The binder covers a largely helical surface of a phasin domain-containing protein from Sphingomonas, where nonpolar side chains are interspersed with charged ones. It is an 80-residue minibinder that meets this surface with its second and third helices. All structures and effects on binding here are computed from a model's view of the interface, not measured.

Target sequence: MTDDNTASTAGQGQFHDRITEPARRAGEAMKASGEKMVEGGSTIGVRMIDQAEQNAREAFNAMREAAGAKDISEVMKIQGDYLREQSNRSMAQAREIGELIMQFGRDAVAPMKGGAGE

Starting binder: MRRRSSRRRKRLFEALLREALENGDPNPTLVLLLAMALEELQREFLEDVADIDPEDAEERIEEFEERFEDFLAFLRRAAR

Folding the sequences together gives this model.
Amino acid sequence: MTDDNTASTAGQGQFHDRITEPARRAGEAMKASGEKMVEGGSTIGVRMIDQAEQNAREAFNAMREAAGAKDISEVMKIQGDYLREQSNRSMAQAREIGELIMQFGRDAVAPMKGGAGE
Amino acid sequence: MRRRSSRRRKRLFEALLREALENGDPNPTLVLLLAMALEELQREFLEDVADIDPEDAEERIEEFEERFEDFLAFLRRAAR
């Protein structure tokens, strides 16, 4: 009988009331999916840090292209291309996280199933 | 008005990171908040870039890169 439910560091700091529902919903959805995988959360956390690094590198690349643009029309084109690429990248990143969540869910169930059938 | 808004947001971002460092609680929520702050800073930069000399724009990008590298190093160290 282990009482280590206090390891959760969720949301004790009150958000300012001005924080919109979209950010809270995204965090809740991720927490709800990962409640069973609290111990696996560091693997997902590392993957999210890698994704944040990739996103930042692409953002800086777009900013450098915009700084070198010769007119406003070219800046708008660079911004449009970046937003398109970011949308595609965000979808691939969400799929990666979803696959990890599903993998950890299967691994959590597999010991209960496989232990008897040998 | 734009100048004041940008300065206030920069201070809020720094304050949030300082609080996270003092508490020592890195988690996925912090990564998401950082990503949202970075996206907002990028939007403000792109709005100003057409009116700023390219040399000043490059200097701003270098400052953002240095701070981002420091943030990444912190997050990776906390995630170990």

Each mutant is made from the incumbent, the best design so far, and compared with it. Substitutions are always in the binder.

## Mutant 1

Glutamate 39 to aspartate shortens a side chain that hydrogen-bonds to the target's Gln86, and phenylalanine 45 to isoleucine removes a ring resting on the target's Met63. How does this mutant fare against the incumbent?

It is predicted to fare worse, and it cannot be placed reliably on the target. Either smaller side chain may fall short of its partner.

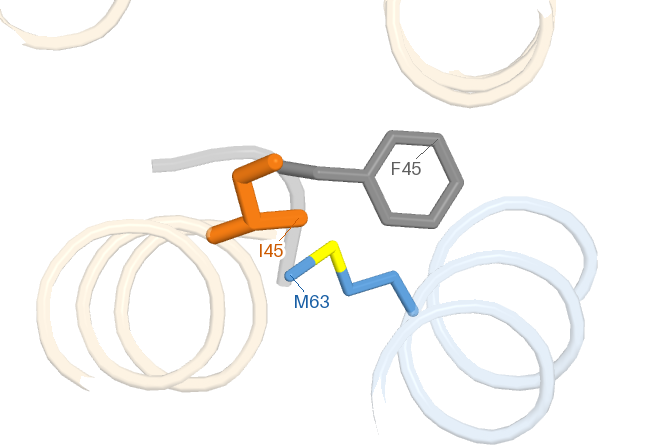
Phenylalanine 45 to isoleucine beside the target's Met63, with the old side chain gray, the new one orange and target residues blue. Throughout, dashed lines are the polar contacts of just the one model drawn; the discussion ignores those that don't recur across predictions.

## Mutant 2

Phenylalanine 45 to tyrosine adds a hydroxyl to the ring on the target's Met63, while leucine 72 to alanine trims a side chain lying against the target's Glu53. Would this raise or lower binding?

Lower it, the model predicts, and the binder's position becomes uncertain. The hydroxyl may suit its nonpolar surroundings poorly, or alanine may leave a gap.

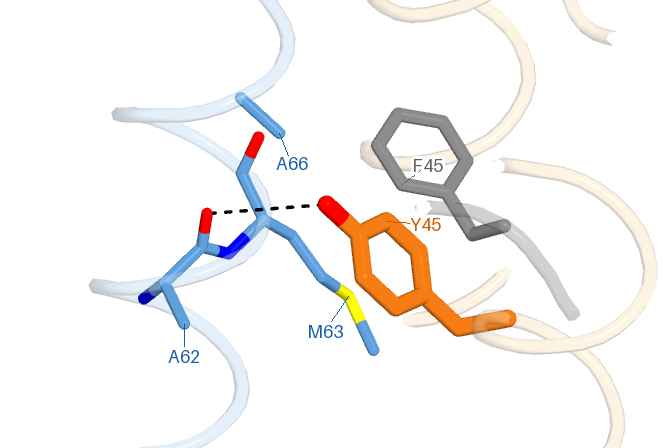
Phenylalanine 45 to tyrosine, with the target's Ala62, Met63 and Ala66.

## Mutant 3

Leucine 72 to glutamine puts a polar amide in place of the leucine touching the target's Glu53. Is that likely to be harmful?

Yes, predicted binding is far worse, with no dependable binding arrangement. Although the neighbor is charged, this position probably needs nonpolar bulk, which can lie along the carbon stem of a glutamate.

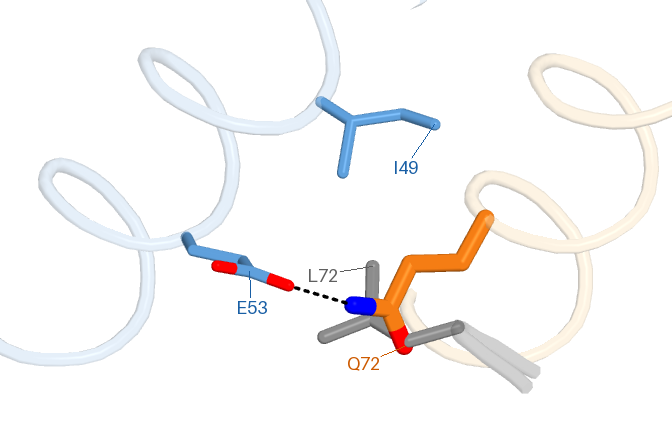
Leucine 72 to glutamine, with the target's Ile49 and Glu53.

## Mutant 4

Leucine 32 to valine shortens a contact with the target's Met48, and isoleucine 61 to tryptophan enlarges the residue against the target's Met63 and Arg64. Would you regret ordering this mutant?

Probably, since computed binding is far worse and no convincing complex emerges. Tryptophan may be too large for the space, but the valine could also be responsible.

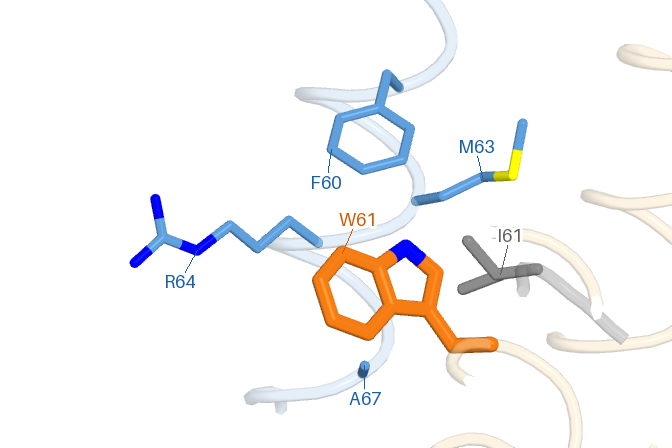
Isoleucine 61 to tryptophan, with the target's Phe60, Met63, Arg64 and Ala67.

## Mutant 5

Leucine 46 to methionine changes a residue touching the target's Gln79, and alanine 50 to methionine lengthens one with no steady contact. Would binding suffer?

No, it is expected to hold about steady. The binder sits differently, with Met46 against the target's Tyr82. Met50 meets the target's Gln79 and Leu83 and makes a backbone hydrogen bond to Gln79. The new contacts bring no clear advantage, so the incumbent stays.

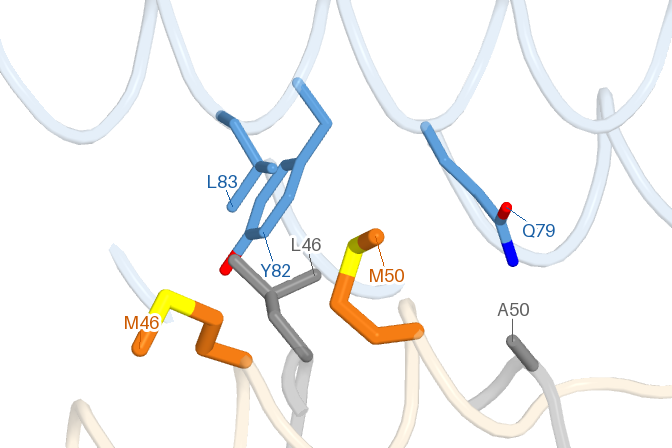
Leucine 46 to methionine and alanine 50 to methionine near the target's Gln79, Tyr82 and Leu83, with the old binder laid onto the new pose.

## Mutant 6

Valine 49 to methionine lengthens a side chain on the target's Ala66 and Ala67, and leucine 72 to valine shortens the one on the target's Glu53. Does this compromise binding?

Yes, in the prediction, which finds no trustworthy placement. Lost bulk at position 72 would fit the earlier mutants, though the methionine's own effect is unknown.

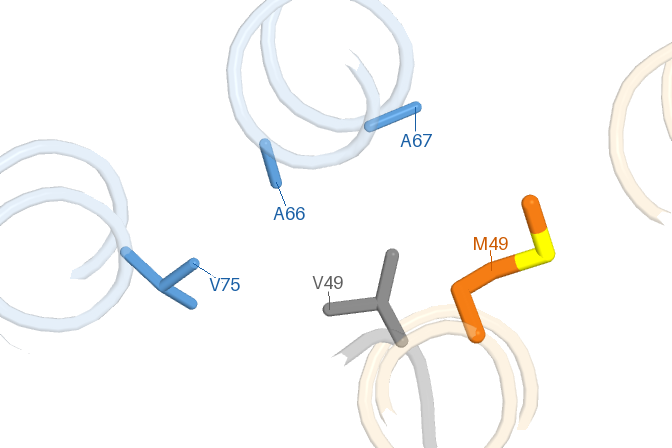
Valine 49 to methionine near the target's Ala66, Ala67 and Val75, with the mutant laid onto the earlier design's pose.

## Mutant 7

Glutamate 58 to aspartate alters a residue with no steady contact. Arginine 76 to threonine replaces one that touches the target's Ile49 and forms salt bridges with its Asp50 and Glu53. How does the pair fare?

Far worse in the model, with the docking left uncertain. Losing the positive charge beside an acidic patch is the likelier cause, though this pair cannot prove it.

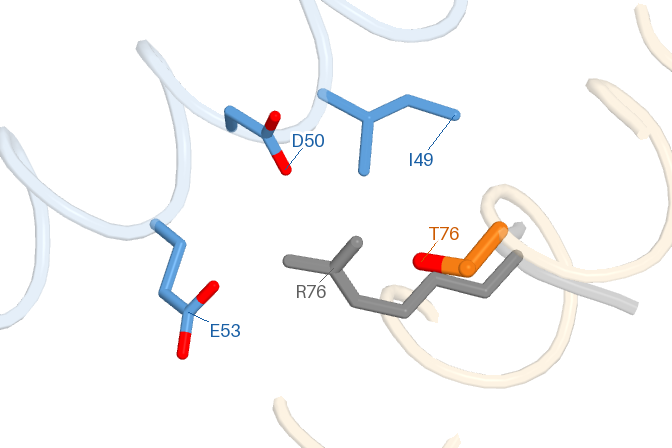
Arginine 76 to threonine near the target's Ile49, Asp50 and Glu53, with the mutant laid onto the earlier design's pose.

## Mutant 8

Leucine 72 to phenylalanine places an aromatic ring where leucine touches the target's Glu53. Should binding rise or fall?

It is predicted to rise, and this mutant becomes the incumbent. Phe72 spans the target's Ala52, Glu53 and Ala56. The binder shifts, its Glu58 gaining a salt bridge to the target's Arg64 and its Ile61 reaching the target's Phe60. The small alanines probably leave a shallow hollow that a ring fills better than the smaller or polar residues tried here.

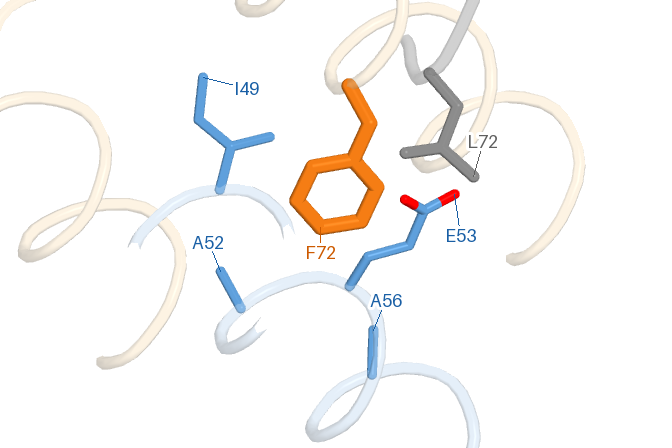
Leucine 72 to phenylalanine, with the target's Ile49, Ala52, Glu53 and Ala56.

## Mutant 9

Phenylalanine 68 to leucine removes a ring touching the target's Phe60. Alanine 79 to methionine enlarges a residue whose backbone hydrogen-bonds to the target's Ser42. Is harm likely?

Yes, the computed result is far worse, and the binder finds no well-defined seat. Lost contact between the rings could explain it, as could crowding by methionine.

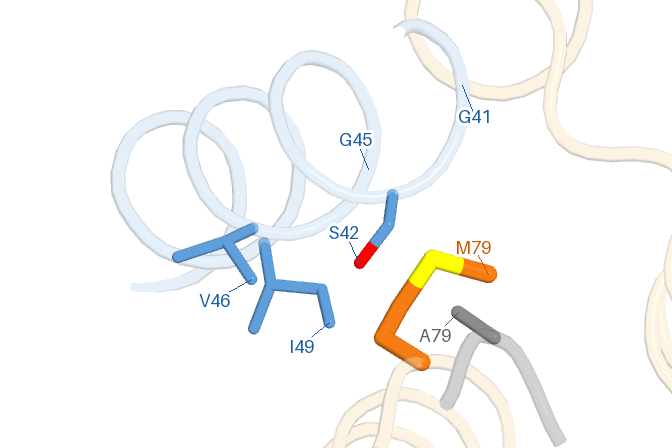
Alanine 79 to methionine, with the target's Gly41, Ser42, Gly45, Val46 and Ile49.

## Mutant 10

Asparagine 27 to leucine makes a residue with no steady contact nonpolar, and phenylalanine 64 to leucine shrinks one touching the target's Phe60 and Met63. Is this an order you would regret?

No, predicted binding improves, and both substitutions carry forward. With the binder shifted, Leu27 lies against the target's Gly45 and Ile49, while Leu64 keeps Phe60 but leaves Met63. Glycine has no side chain and may make room for Leu27, but neither substitution is tested alone.

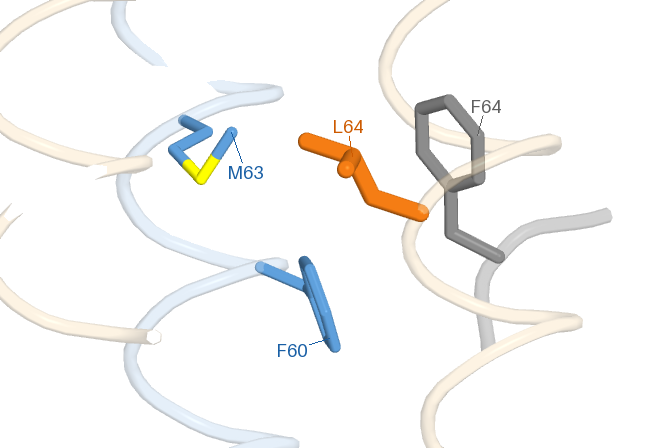
Phenylalanine 64 to leucine, with the target's Phe60 and Met63.

## Mutant 11

Glutamine 42 to arginine adds a charge against the target's Met63 and Tyr82. Isoleucine 61 to valine trims a residue touching the target's Phe60, Met63 and Arg64. Will binding suffer?

No, it stays about level in the model, and the incumbent remains. The binder shifts, Arg42 keeps the same partners, and Val61 loses only Arg64. Arginine's long stem and valine's branched shape may preserve enough of the fit.

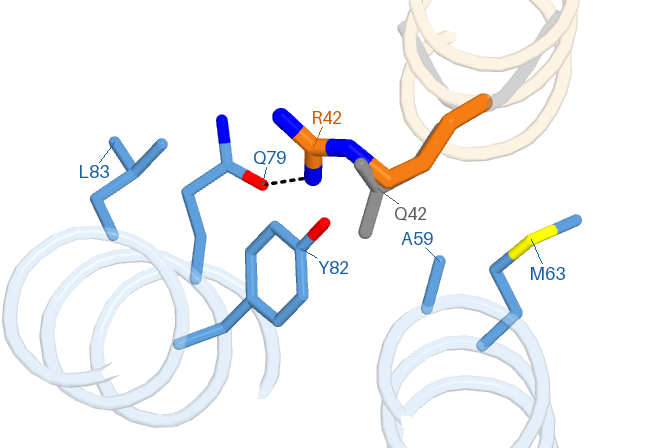
Glutamine 42 to arginine near the target's Met63 and Tyr82, with the old binder laid onto the new pose.

## Mutant 12

Isoleucine 61 to alanine cuts the side chain against the target's Phe60, Met63 and Arg64 back to a methyl group. Is binding compromised?

Yes, and the predicted loss is large. Ala61 retains only Met63. The binder's Pro28, Gln42 and Ala57 pick up the target's Met30, Ala59 and Ala67 respectively, without making up the difference. Position 61 seems to need a medium nonpolar residue that reaches Phe60, as isoleucine and valine do.

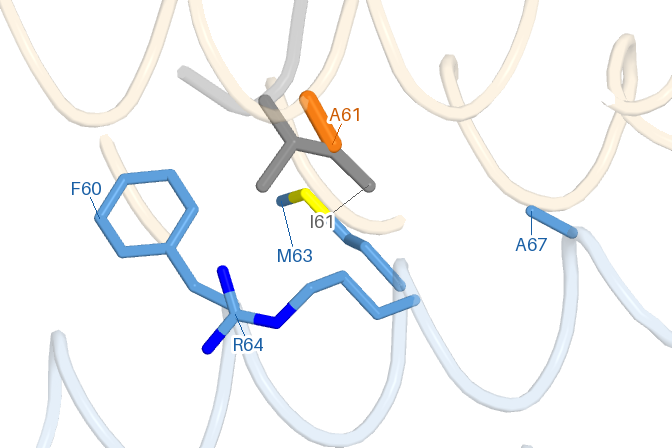
Isoleucine 61 to alanine, with the target's Phe60, Met63, Arg64 and Ala67.

## Mutant 13

Glycine 24 to proline stiffens a loop residue with no steady contact, and glutamine 42 to glutamate puts a negative charge against the target's Met63 and Tyr82. How does this compare with the incumbent?

It is computed to fare worse. The binder shifts, Pro24 grazes the target's Lys36 and Val38, and Leu27 gains the target's Met37. Glu42 keeps its partners, so lost contacts do not explain the drop. The charge or the stiffer loop might.

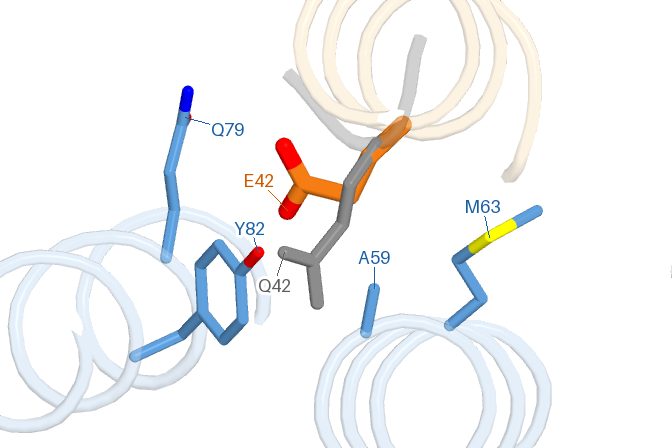
Glutamine 42 to glutamate near the target's Ala59, Met63, Gln79 and Tyr82, with the old binder laid onto the new pose.

## Mutant 14

Arginine 76 to glutamine neutralizes the residue that touches the target's Ile49 and pairs with its Asp50 and Glu53. Would you expect stronger or weaker binding?

Weaker, by the model's estimate. The binder shifts, and Gln76 manages only a hydrogen bond to Glu53. Together with the threonine mutant, this suggests that the acidic patch wants a long, positively charged partner.

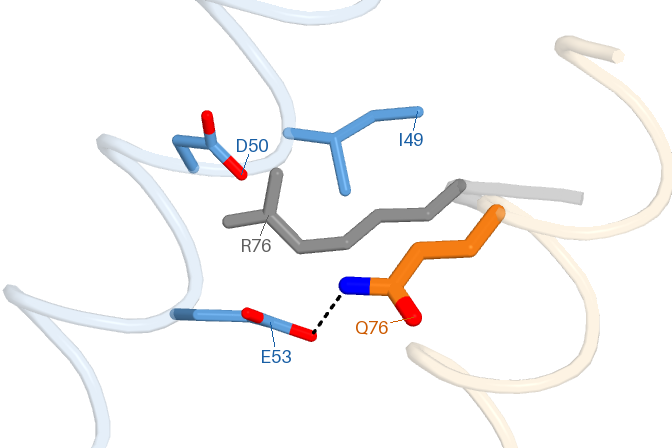
Arginine 76 to glutamine near the target's Ile49, Asp50 and Glu53, with the old binder laid onto the new pose.

## Mutant 15

Leucine 38 to valine shortens a side chain touching the target's Ala56, Ala59 and Phe60. Is this likely to hurt?

Yes, binding is predicted to worsen. Val38 reaches only Ala56, and an added contact between the binder's Glu58 and the target's Arg64 does not compensate. Leucine's extra length appears necessary to cover this nonpolar patch.

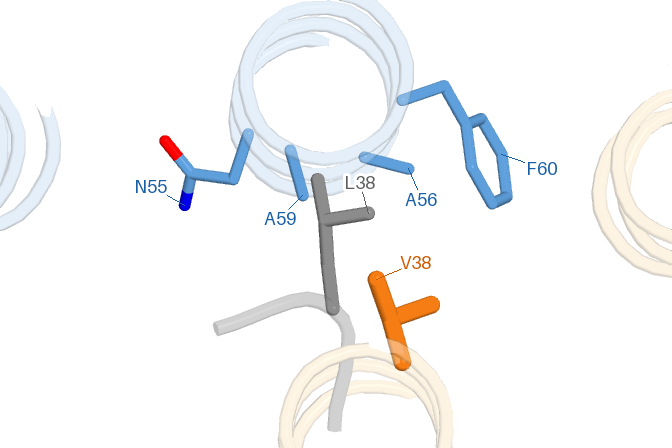
Leucine 38 to valine, with the target's Asn55, Ala56, Ala59 and Phe60.

## Mutant 16

Proline 26 to alanine changes a loop residue with no steady contact, and glutamine 42 to glutamate again charges the position against the target's Met63 and Tyr82. Would ordering this one bring regret?

Probably, as modelled binding gets worse. Ala26 makes no lasting contact, and Glu42 keeps its partners. The binder shifts, with Leu27 gaining the target's Met30 and Leu38 losing the target's Phe60. Glutamate has now appeared in two weaker mutants, which casts suspicion on it.

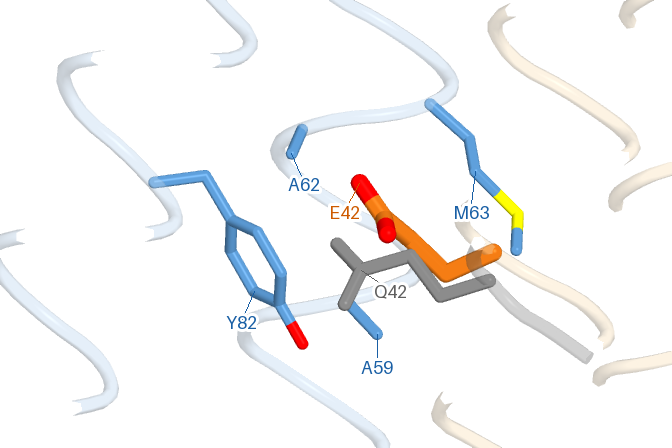
Glutamine 42 to glutamate near the target's Ala59, Ala62, Met63 and Tyr82, with the old binder laid onto the new pose.

## Mutant 17

Asparagine 23 to glutamine lengthens a first-helix residue with no steady contact, and phenylalanine 68 to arginine replaces the ring on the target's Phe60. Would binding suffer from this?

Yes, heavily in the prediction, which settles on no reliable complex. Both mutants lacking Phe68 fare far worse, suggesting that the ring matters, although each carries a second substitution.

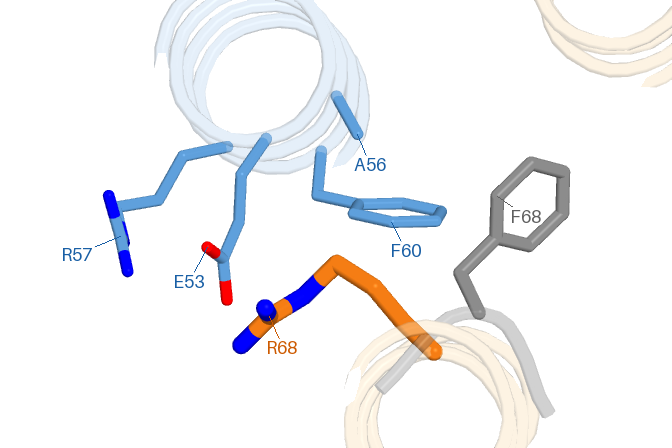
Phenylalanine 68 to arginine near the target's Glu53, Ala56, Arg57 and Phe60, with the mutant laid onto the earlier design's pose.

## Mutant 18

Proline 26 to alanine now comes alone, at a loop position with no steady contact. Does it compromise binding?

No, its computed binding roughly matches that of the incumbent, which stays. The binder shifts and Ala26 just brushes the target's Met30. This points to Glu42 as the cause of the drop in mutant 16, perhaps because a short, acidic side chain suits the Met63 and Tyr82 surface less than glutamine or arginine.

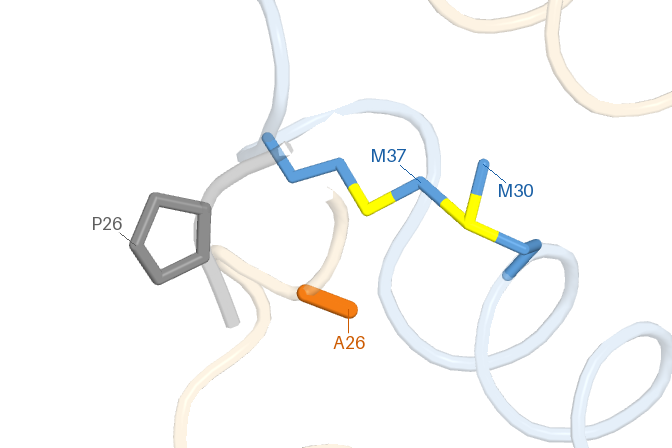
Proline 26 to alanine near the target's Met30 and Met37, with the old binder laid onto the new pose.

## Mutant 19

Leucine 30 to threonine changes a residue with no steady contact, and valine 49 to leucine extends one now touching the target's Ala67 and Val75. How does this mutant fare?

It is predicted to fare better, and both substitutions are kept. The binder shifts, and Leu49 lies on the target's Ala66 and Ala67, while Thr30 makes no lasting contact. Leucine may cover the alanines more snugly, but an indirect effect of threonine cannot be excluded.

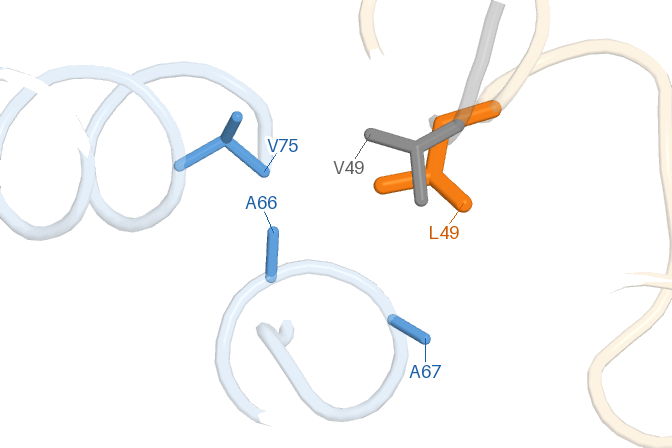
Valine 49 to leucine, with the target's Ala66, Ala67 and Val75.

## What the target wants

Mutant 19 is the best design overall, with a confidently modelled interface and far better predicted binding than the start. It carries asparagine 27 to leucine, leucine 30 to threonine, valine 49 to leucine, phenylalanine 64 to leucine and leucine 72 to phenylalanine.

Final binder: MRRRSSRRRKRLFEALLREALENGDPLPTTVLLLAMALEELQREFLEDLADIDPEDAEERIEELEERFEDFFAFLRRAAR

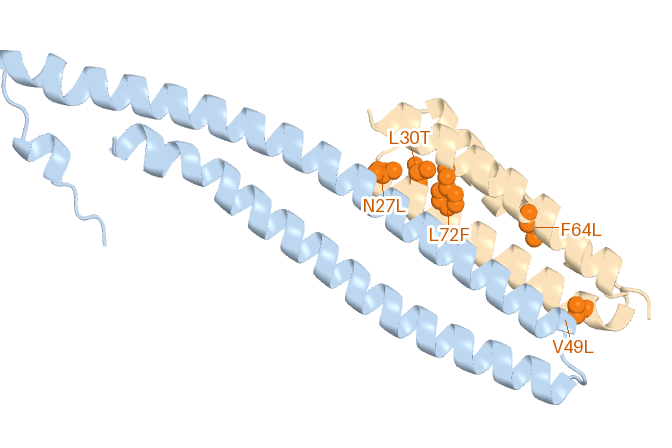
The final complex, with the target pale blue, the binder pale orange and side chains that differ from the start as orange spheres.

The predictions favor a nonpolar core around the target's Phe60 and Met63, built from the binder's Leu38, Phe45, Ile61, Leu64 and Phe68. Position 38 wants leucine's reach, and position 61 a medium, branched side chain. Beside this core they favor an aromatic ring at 72, over the target's Ala52, Glu53 and Ala56. Leucines at 27, against the target's Gly45, Met48 and Ile49, and at 49, against its Ala66 and Ala67, also appear suitable, though each arrived with another substitution.

Among charged contacts, the clearest preference is for arginine at 76, facing the target's Asp50 and Glu53. The binder's Glu58 and Glu65 also pair with the target's Arg64.

The predictions argue against shrinking positions 38 or 72, making 72 polar, cutting 61 to alanine, removing the charge at 76 or putting glutamate at 42. On less direct evidence, they also discourage tryptophan at 61 and replacing the phenylalanines at 45 and 68.